Student: The target is a glyoxalase/fosfomycin resistance/dioxygenase domain-containing protein from Sphingobacterium.

Target sequence: MKITGGKNIAIKVPVSKYQETVDFYTRTLGLQASEIHTPDHPTVKKSTKIFFGDNTLWLDATEQVSRTEAWFELLTDNLAETEEHLQRANIAFEDDLEQIPAHMHWIKDRSETYLS

Starting binder sequence: GAVVFDAGKDFKKLKSFLESLKFNDDKDAKGKDKLSARFELDADAFSKEEIQELLKSGNPWAKAIGAILLAEAALNALN

In silico complex, binder last:
């Protein structure tokens, strides 16, 4: 199996911190960004796409977090072996695996239907 | 599919994991399965020097985590 890092990174922030977090990335760090409209998204109230080198950061405002969480895309050529490998190596991590189809996770959160 | 990493407790494990990853050209991502790696961030658990080490890394994920921790540290100081 080969595991590699993908380009997409979601940053989940509390709604109350969203605008100052956007301002930090765009004004303090000077990164380019564009607002993404999410009018019907069940959990993401606002989103900003931020260009960060070889990565795309998706800064999402949600009521489901009290602290900043970062979600990084991993790519694999063998999902089952990868999940077993990561579970065996995960003694220092919280074992809180969410049941979402991994290959569709980012597409659902970014929704191809939200393309402008 | 998400794996949760407790990045707030072990900088050496975080750094070692990030350095073990290779980064593909994203053109081939369509033929690959995807997982999400969730990092529960705690900027108070990392020194300024550790955050700077991440920001200076040649590893794209290390740089991104460094930027996210820097942002959280700055915003926590305002609150």
């Amino acid at each position: 199996m080969k595991i590699t890092g993908g380009k997409n990174i979601a940053i989940k922030v509390p709604v109350s911190k969203y605008q100052e977090t956007v301002d930090f990335y765009t004004r303090t760090l000077g990164l380019q960004a564009s607002e993404i409209h999410t009018p019907d998204h069940p959990t993401v109230k606002k989103s900003t796409k931020i260009f960060f080198g070889d990565n795309t950061l998706w800064l999402d405002a949600t009521e489901q977090v009290s602290r900043t969480e970062a979600w990084f895309e991993l790519l694999t050529d063998n999902l089952a072996e990868t999940e077993e490998h990561l579970q065996r190596a995960n003694i220092a991590f919280e074992d809180d695996l969410e049941q979402i189809p991994a290959h569709m996770h980012w597409i659902k959160d970014r929704s191809e239907t939200y393309l402008s | 599919g998400a794996v949760v990493f407790d990045a707030g407790k072990d900088f050496k494990k975080l750094k070692s994991f990030l350095e073990s990853l290779k980064f593909n050209d994203d053109k081939d991502a369509k033929g690959k399965d995807k997982l999400s790696a969730r990092f529960e961030l705690d900027a108070d658990a990392f020194s300024k020097e550790e955050i700077q080490e991440l920001l200076k890394s040649g590893n794209p994920w290390a740089k991104a985590i460094g930027a996210i921790l820097l942002a959280e540290a700055a915003l926590n100081a305002l609150n």

All structures and effects on binding here are computed predictions, not measurements.

What do binder mutations K22Q and L75V do to the interaction?

Tutor: They are predicted to tighten it. Q22 keeps the backbone hydrogen bond to target G5, while V75, in the third helix, still touches target E20 and T21 and adds K17. Either mutation could be responsible, and both enter the running best.

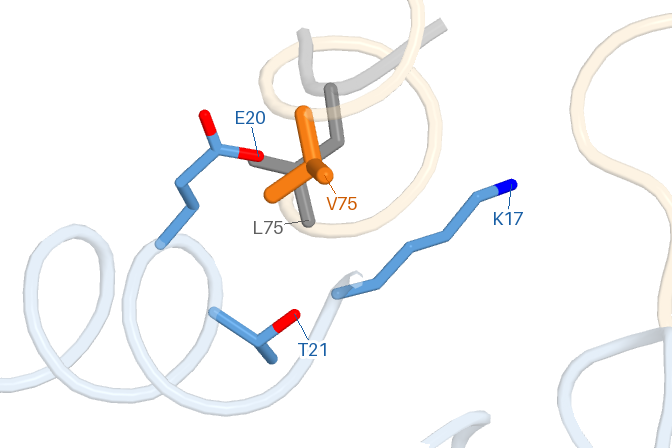
L75V, with the old side chain gray, the new one orange, and target K17, E20 and T21 blue. Dashes in these pictures mark polar contacts in a single prediction; the text goes by what most predictions agree on, which may be fewer bonds.

Student: Relative to the running best, would V4I raise or lower binding?

Tutor: Neither, by the prediction. On the first strand, valine only grazes target N90, whereas isoleucine meets target E94 and forms a backbone hydrogen bond with A92. Those contacts bring no clear benefit, and only improvements are carried forward, so V4 stays.

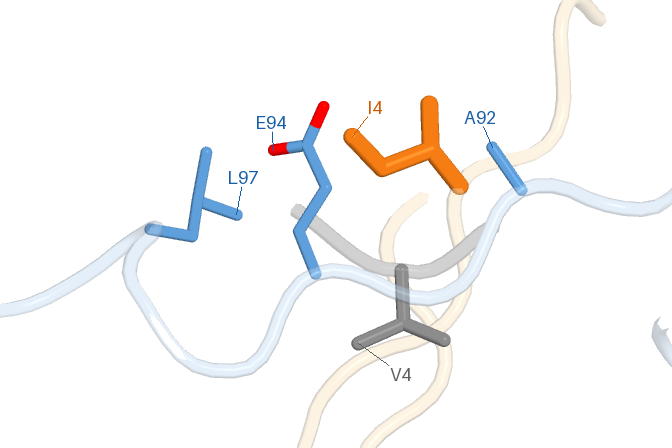
V4I near target A92, E94 and L97, with the old binder laid onto the new pose.

Student: What is your verdict on A2V with W61H: a help, a hindrance, or neither?

Tutor: A predicted help. A2 has no steady contact, but valine rests against target W71 and bonds to the backbone of E94. In the third helix, the smaller H61 gives up target I9 while retaining G5, F72 and a hydrogen bond to G6. The credit cannot be divided, and both join the running best.

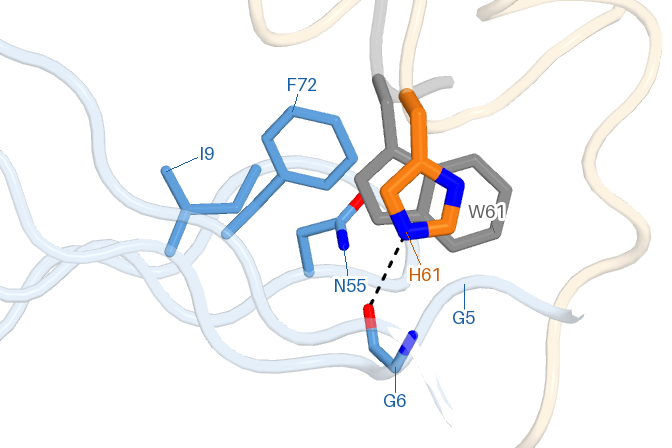
W61H among target G5, G6, I9 and F72.

Student: Is D33S with L78H expected to enhance or reduce affinity?

Tutor: It is expected to do neither. On the second strand, serine preserves aspartate's backbone bond to target T76 and contact with L79. H78 lies against target E20 as leucine does, adding a hydrogen bond. Neither is kept.

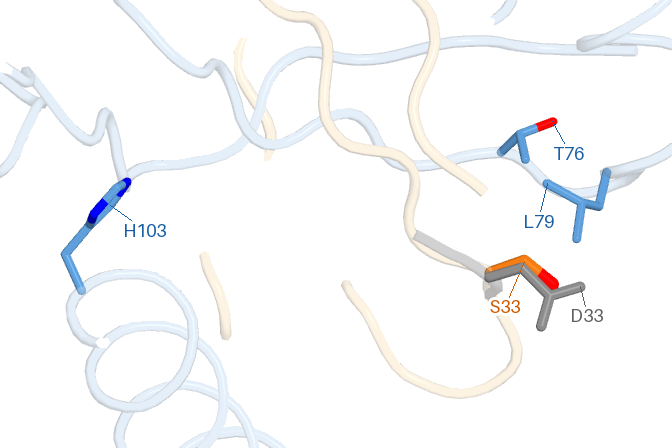
D33S beside target T76, L79 and H103.

Student: Should A37Q with I68L be considered a gain-of-binding variant?

Tutor: No, predicted binding falls sharply. Q37 retains the strand's contacts with target F72 and L74, and L68 adds target Y25 to I11. Elsewhere, contacts with target I91, W71 and F52 are lost as others form. A longer polar side chain may fit poorly against this hydrophobic patch, though leucine's different branching could also matter.

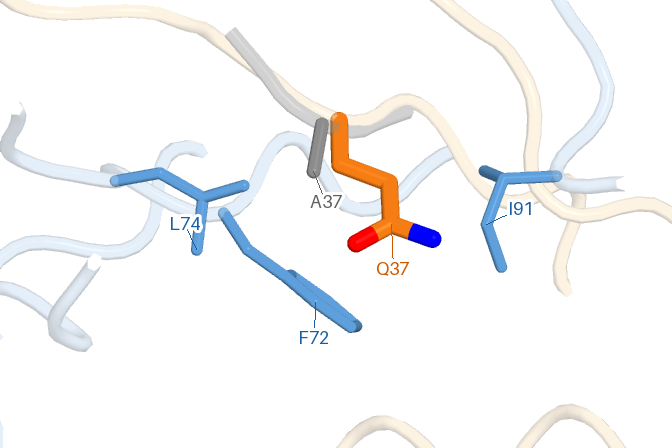
A37Q beside target F72, L74 and I91.

Student: With A67V, is binding tightened or loosened?

Tutor: Seemingly neither, as modelled. The larger helix residue keeps target F52 and reaches Y25, but binder A64 loses its own contact with F52. The changes may cancel, and A67 stays.

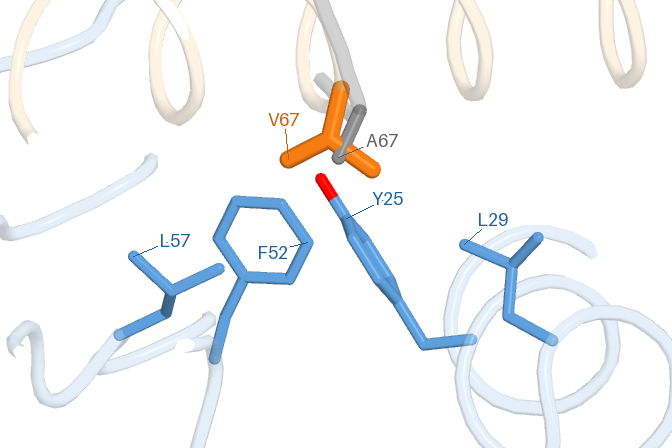
A67V near target Y25, L29, F52 and L57.

Student: What do V4L and F23T do to the interaction?

Tutor: They loosen it in the prediction. L4 keeps its backbone bond to target A92, with its packing shifting there from E94. Loop residue F23 lies against target K7 and D54, whereas threonine merely brushes T4. Binder N24 also loses hydrogen bonds to target T4 and G5, so the ring may help position this loop.

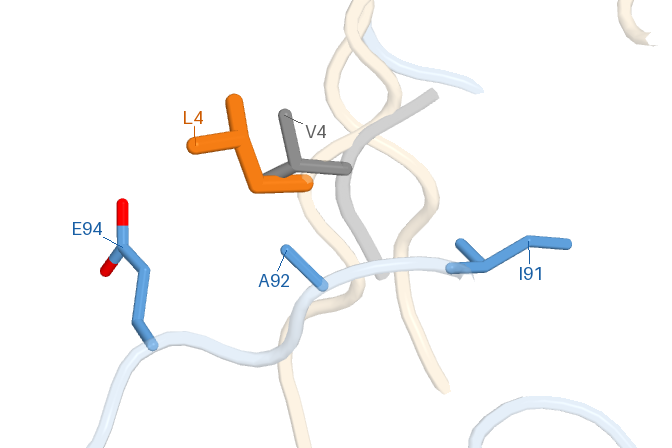
V4L beside target I91, A92 and E94.

Student: Would Q22W with K63D raise or lower binding?

Tutor: The prediction is much lower binding. W22 retains the backbone bond to target G5 but loses glutamine's hydrogen bond to K2. Binder K63 lies against target F52, which aspartate scarcely reaches. A short carboxylate is a poor partner for an aromatic face, but either mutation could drive the loss.

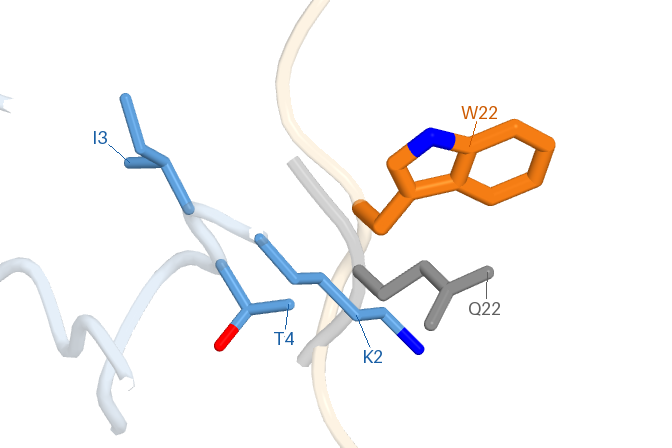
Q22W near target K2, I3 and T4.

Student: Are K13R and E72V together a help or a hindrance?

Tutor: A hindrance, as computed. In the first helix, R13 turns a glancing contact with target A89 into a hydrogen bond to its backbone. V72 touches target T68, as glutamate does. These contacts do not explain the decline.

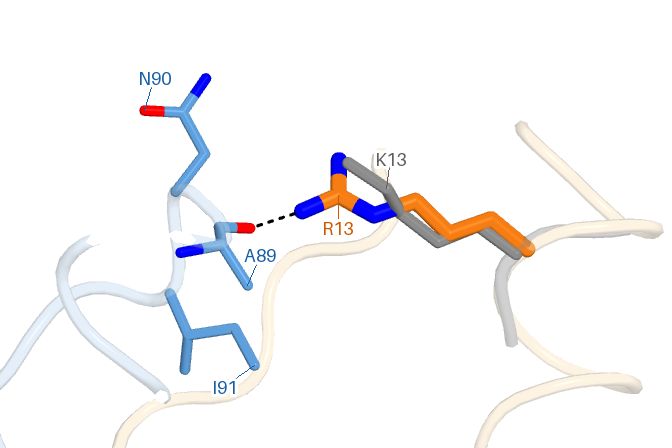
K13R near target A89, N90 and I91.

Student: Is I65M expected to be affinity-enhancing or affinity-reducing?

Tutor: Expected to be enhancing. Isoleucine in the third helix only skims target A70, while methionine settles against target F72. Its longer, flexible side chain probably reaches the ring more easily. Although the binder's first strand sheds some contacts, M65 joins the running best.

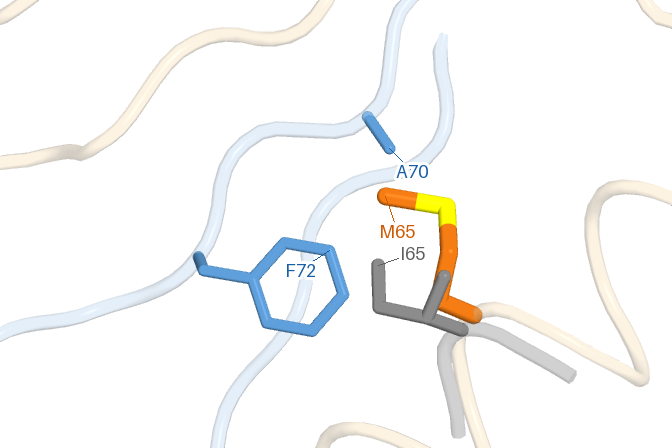
I65M beside target A70 and F72.

Student: Is K13R with L18Y a gain-of-binding variant?

Tutor: No, it is predicted to lose binding. K13 now touches target F93 and bonds to its backbone, and arginine gives up both. Y18 keeps leucine's contact with target F72 and adds G5, E73, L74 and hydrogen bonds, but binder L21 and A29 lose target L74 and L75, respectively. Tyrosine's bulk may displace its neighbors, though R13 could also be responsible.

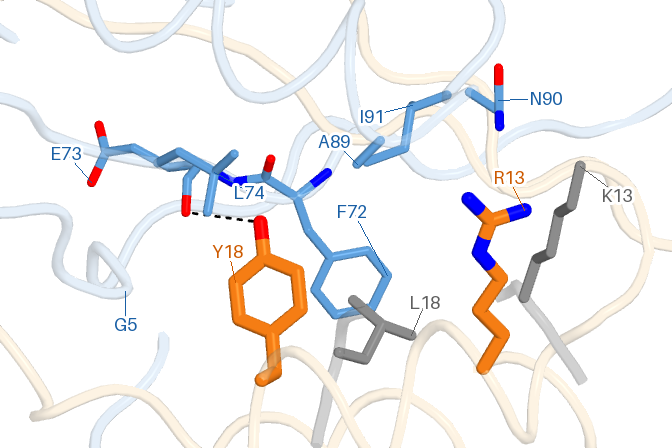
L18Y and K13R with target G5, F72, E73, L74, A89 and N90.

Student: With D26L and E40Q, is binding tightened or loosened?

Tutor: Neither, by the look of the prediction. L26 trades a salt bridge to target K7 for contact with L75, while still touching K7. Q40 removes a negative charge beside target E69. Cost and benefit may balance, and the running best stands.

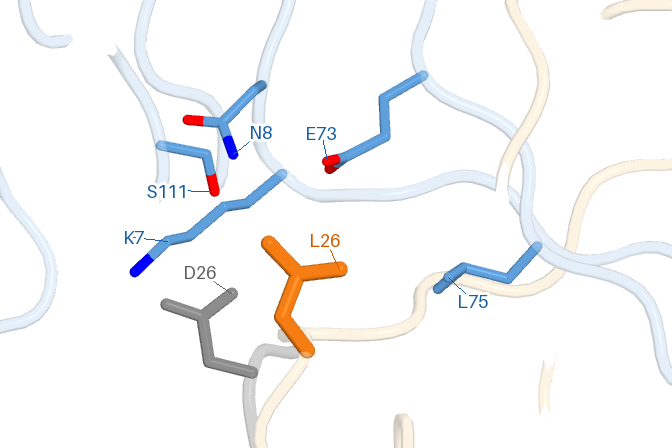
D26L near target K7 and L75, with the old binder laid onto the new pose.

Student: What do D33P and F39L do to the interaction?

Tutor: They are predicted to loosen it. These strand positions keep their backbone bonds to target T76 and A70, and L39 still touches target F72. Leucine may cover that ring less well, or proline may strain the strand. Binder D26 also loses its salt bridge to target K7.

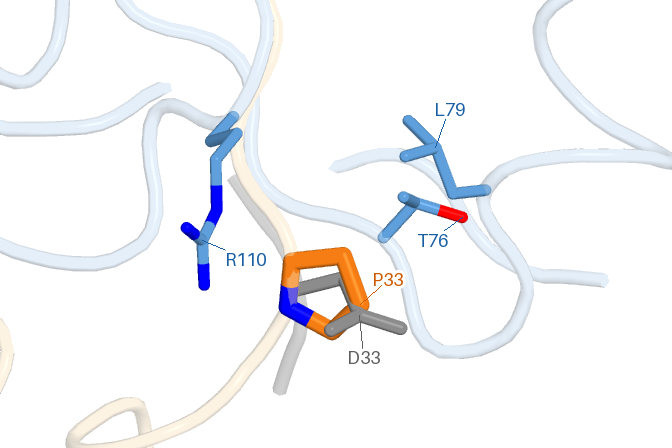
D33P beside target T76, L79 and R110.

Student: Would Q22E with A71G raise or lower binding?

Tutor: Neither; predicted binding is about unchanged. E22 turns the hydrogen bond with target K2 into a salt bridge, while G71 gives up most of alanine's contact with target F24 and Y25. One may offset the other, and neither is kept.

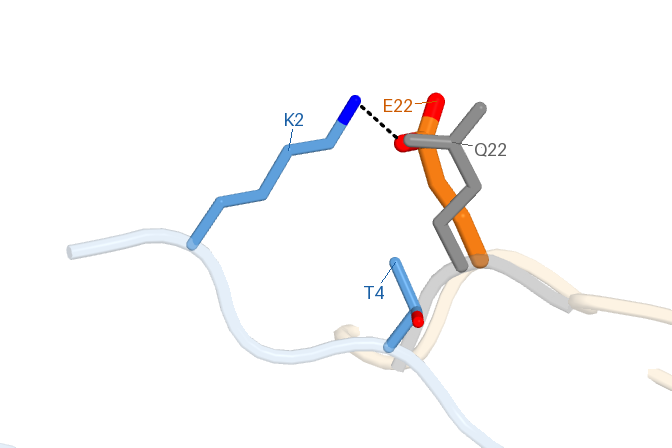
Q22E beside target K2 and T4.

Student: What is your verdict on L18Q?

Tutor: A large predicted hindrance. Leucine in the first helix rests against target F72. The variant cannot be placed reliably on the target, so its contacts are unknown. A polar amide plausibly disrupts hydrophobic packing at the interface or within the binder.

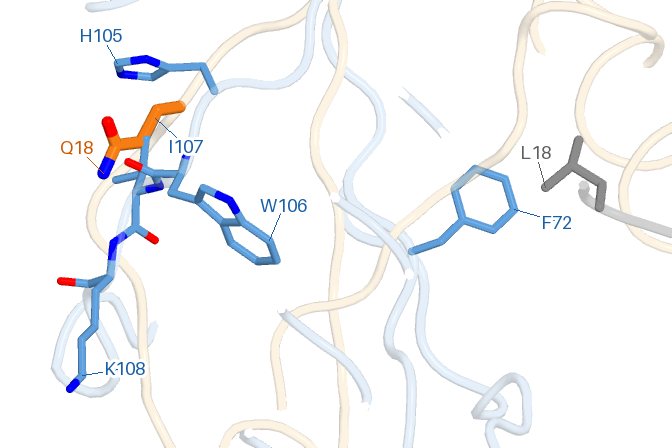
L18Q laid onto the earlier design's pose, with target F72, H105, W106 and I107.

Student: Is K13I expected to enhance or reduce affinity?

Tutor: Neither is expected. Isoleucine keeps the contact with target F93 without lysine's hydrogen bond, which suggests that bond is dispensable. K13 stays.

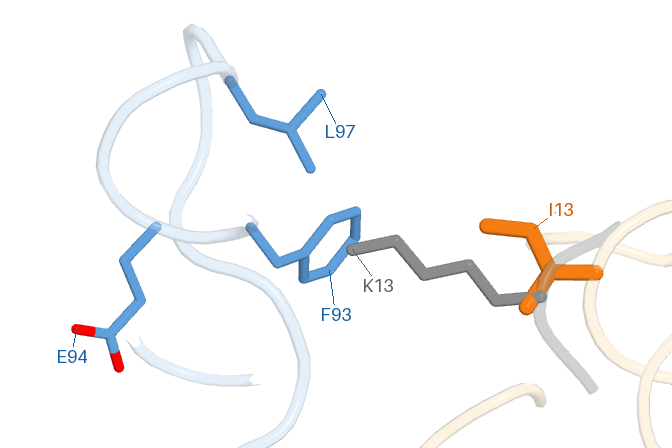
K13I near target F93, E94 and L97.

Student: Should L35V count as a gain-of-binding variant?

Tutor: No, it is predicted to be neutral. Valine preserves the backbone bond to target L74 and packing with L74 and L79, exchanging T82 for L86 and F93. This patch seems to accept either hydrophobic side chain, and L35 remains.

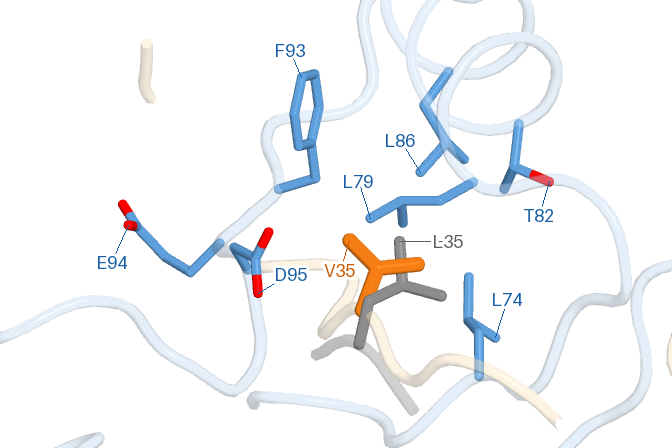
L35V among target L74, L79, T82, L86 and F93.

Student: With R38F and L41Y, is binding tightened or loosened?

Tutor: Greatly loosened, as modelled. F38 still touches target W71 but cannot make arginine's salt bridge to E69. Y41 holds target T68 but loses A70, and the binder's third helix sheds contacts with target F52, F24 and K17. Lost charge pairing and added bulk are both plausible causes.

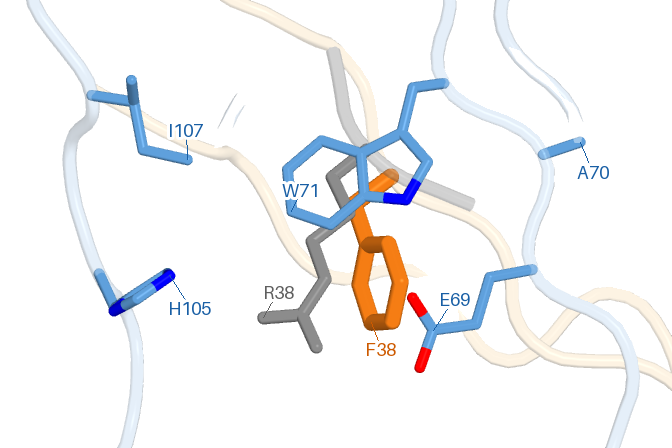
R38F near target E69, A70 and W71.

Student: What does E72D do to the interaction?

Tutor: Nothing notable; it is predicted to hold. The shorter aspartate keeps the hydrogen bond to target T68 and loses the salt bridge to K17, so that bridge appears to matter little. E72 stays.

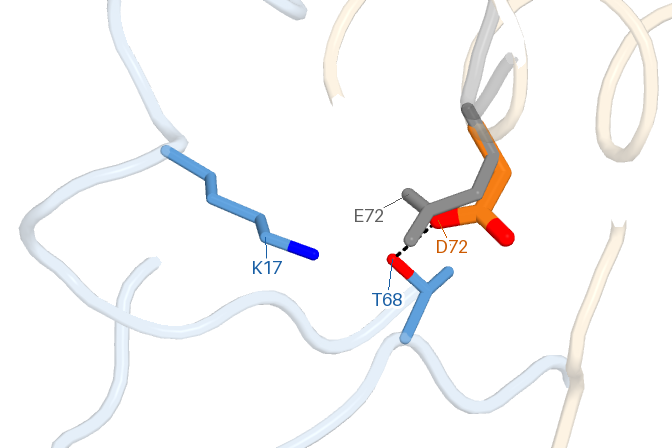
E72D beside target K17 and T68.

Student: Which design is best overall?

Tutor: The one carrying A2V, K22Q, W61H, I65M and L75V. It is predicted to bind far better than the start, and its interface is modelled with confidence.

Its sequence: GVVVFDAGKDFKKLKSFLESLQFNDDKDAKGKDKLSARFELDADAFSKEEIQELLKSGNPHAKAMGAILLAEAAVNALN

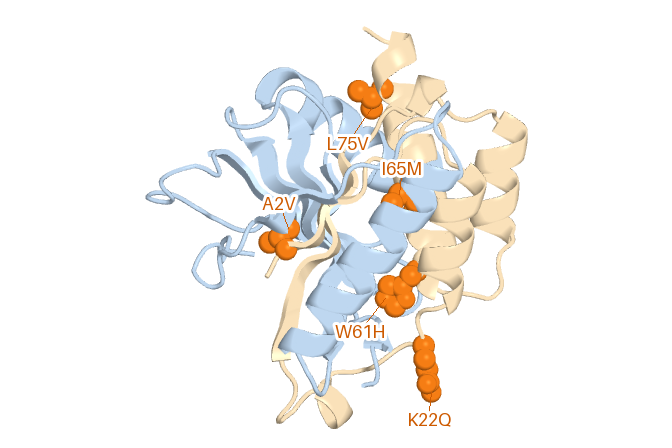
The final complex, with the target pale blue, the binder pale orange and side chains that differ from the start as orange spheres.

Student: What does this target want from a binder?

Tutor: The predictions favor backbone pairing between binder residues 33 to 41 and target T68 to T76, with hydrophobic side chains around target F72. Binder L18 and M65 have the clearest support, since single mutations test each, and F39 and H61 meet the same ring. The third helix covers target F52, F24 and Y25, largely with alanines, and places V75 against K17, E20 and T21.

Paired mutations suggest, less firmly, keeping the binder's V2 against target W71, a polar residue at 22 near target K2, aromatic F23 and F39, small A37, aliphatic L41 and I68, positive R38 opposite target E69, and long K63 against target F52. Binder positions 4, 35, 67 and 72 tolerate some conservative changes.

The predictions disfavor polar glutamine at 18 most directly. They also disfavor variants with added bulk at 18, 37 or 41, arginine at 13, tryptophan at 22, proline at 33 or aspartate at 63, although partner mutations may share the blame.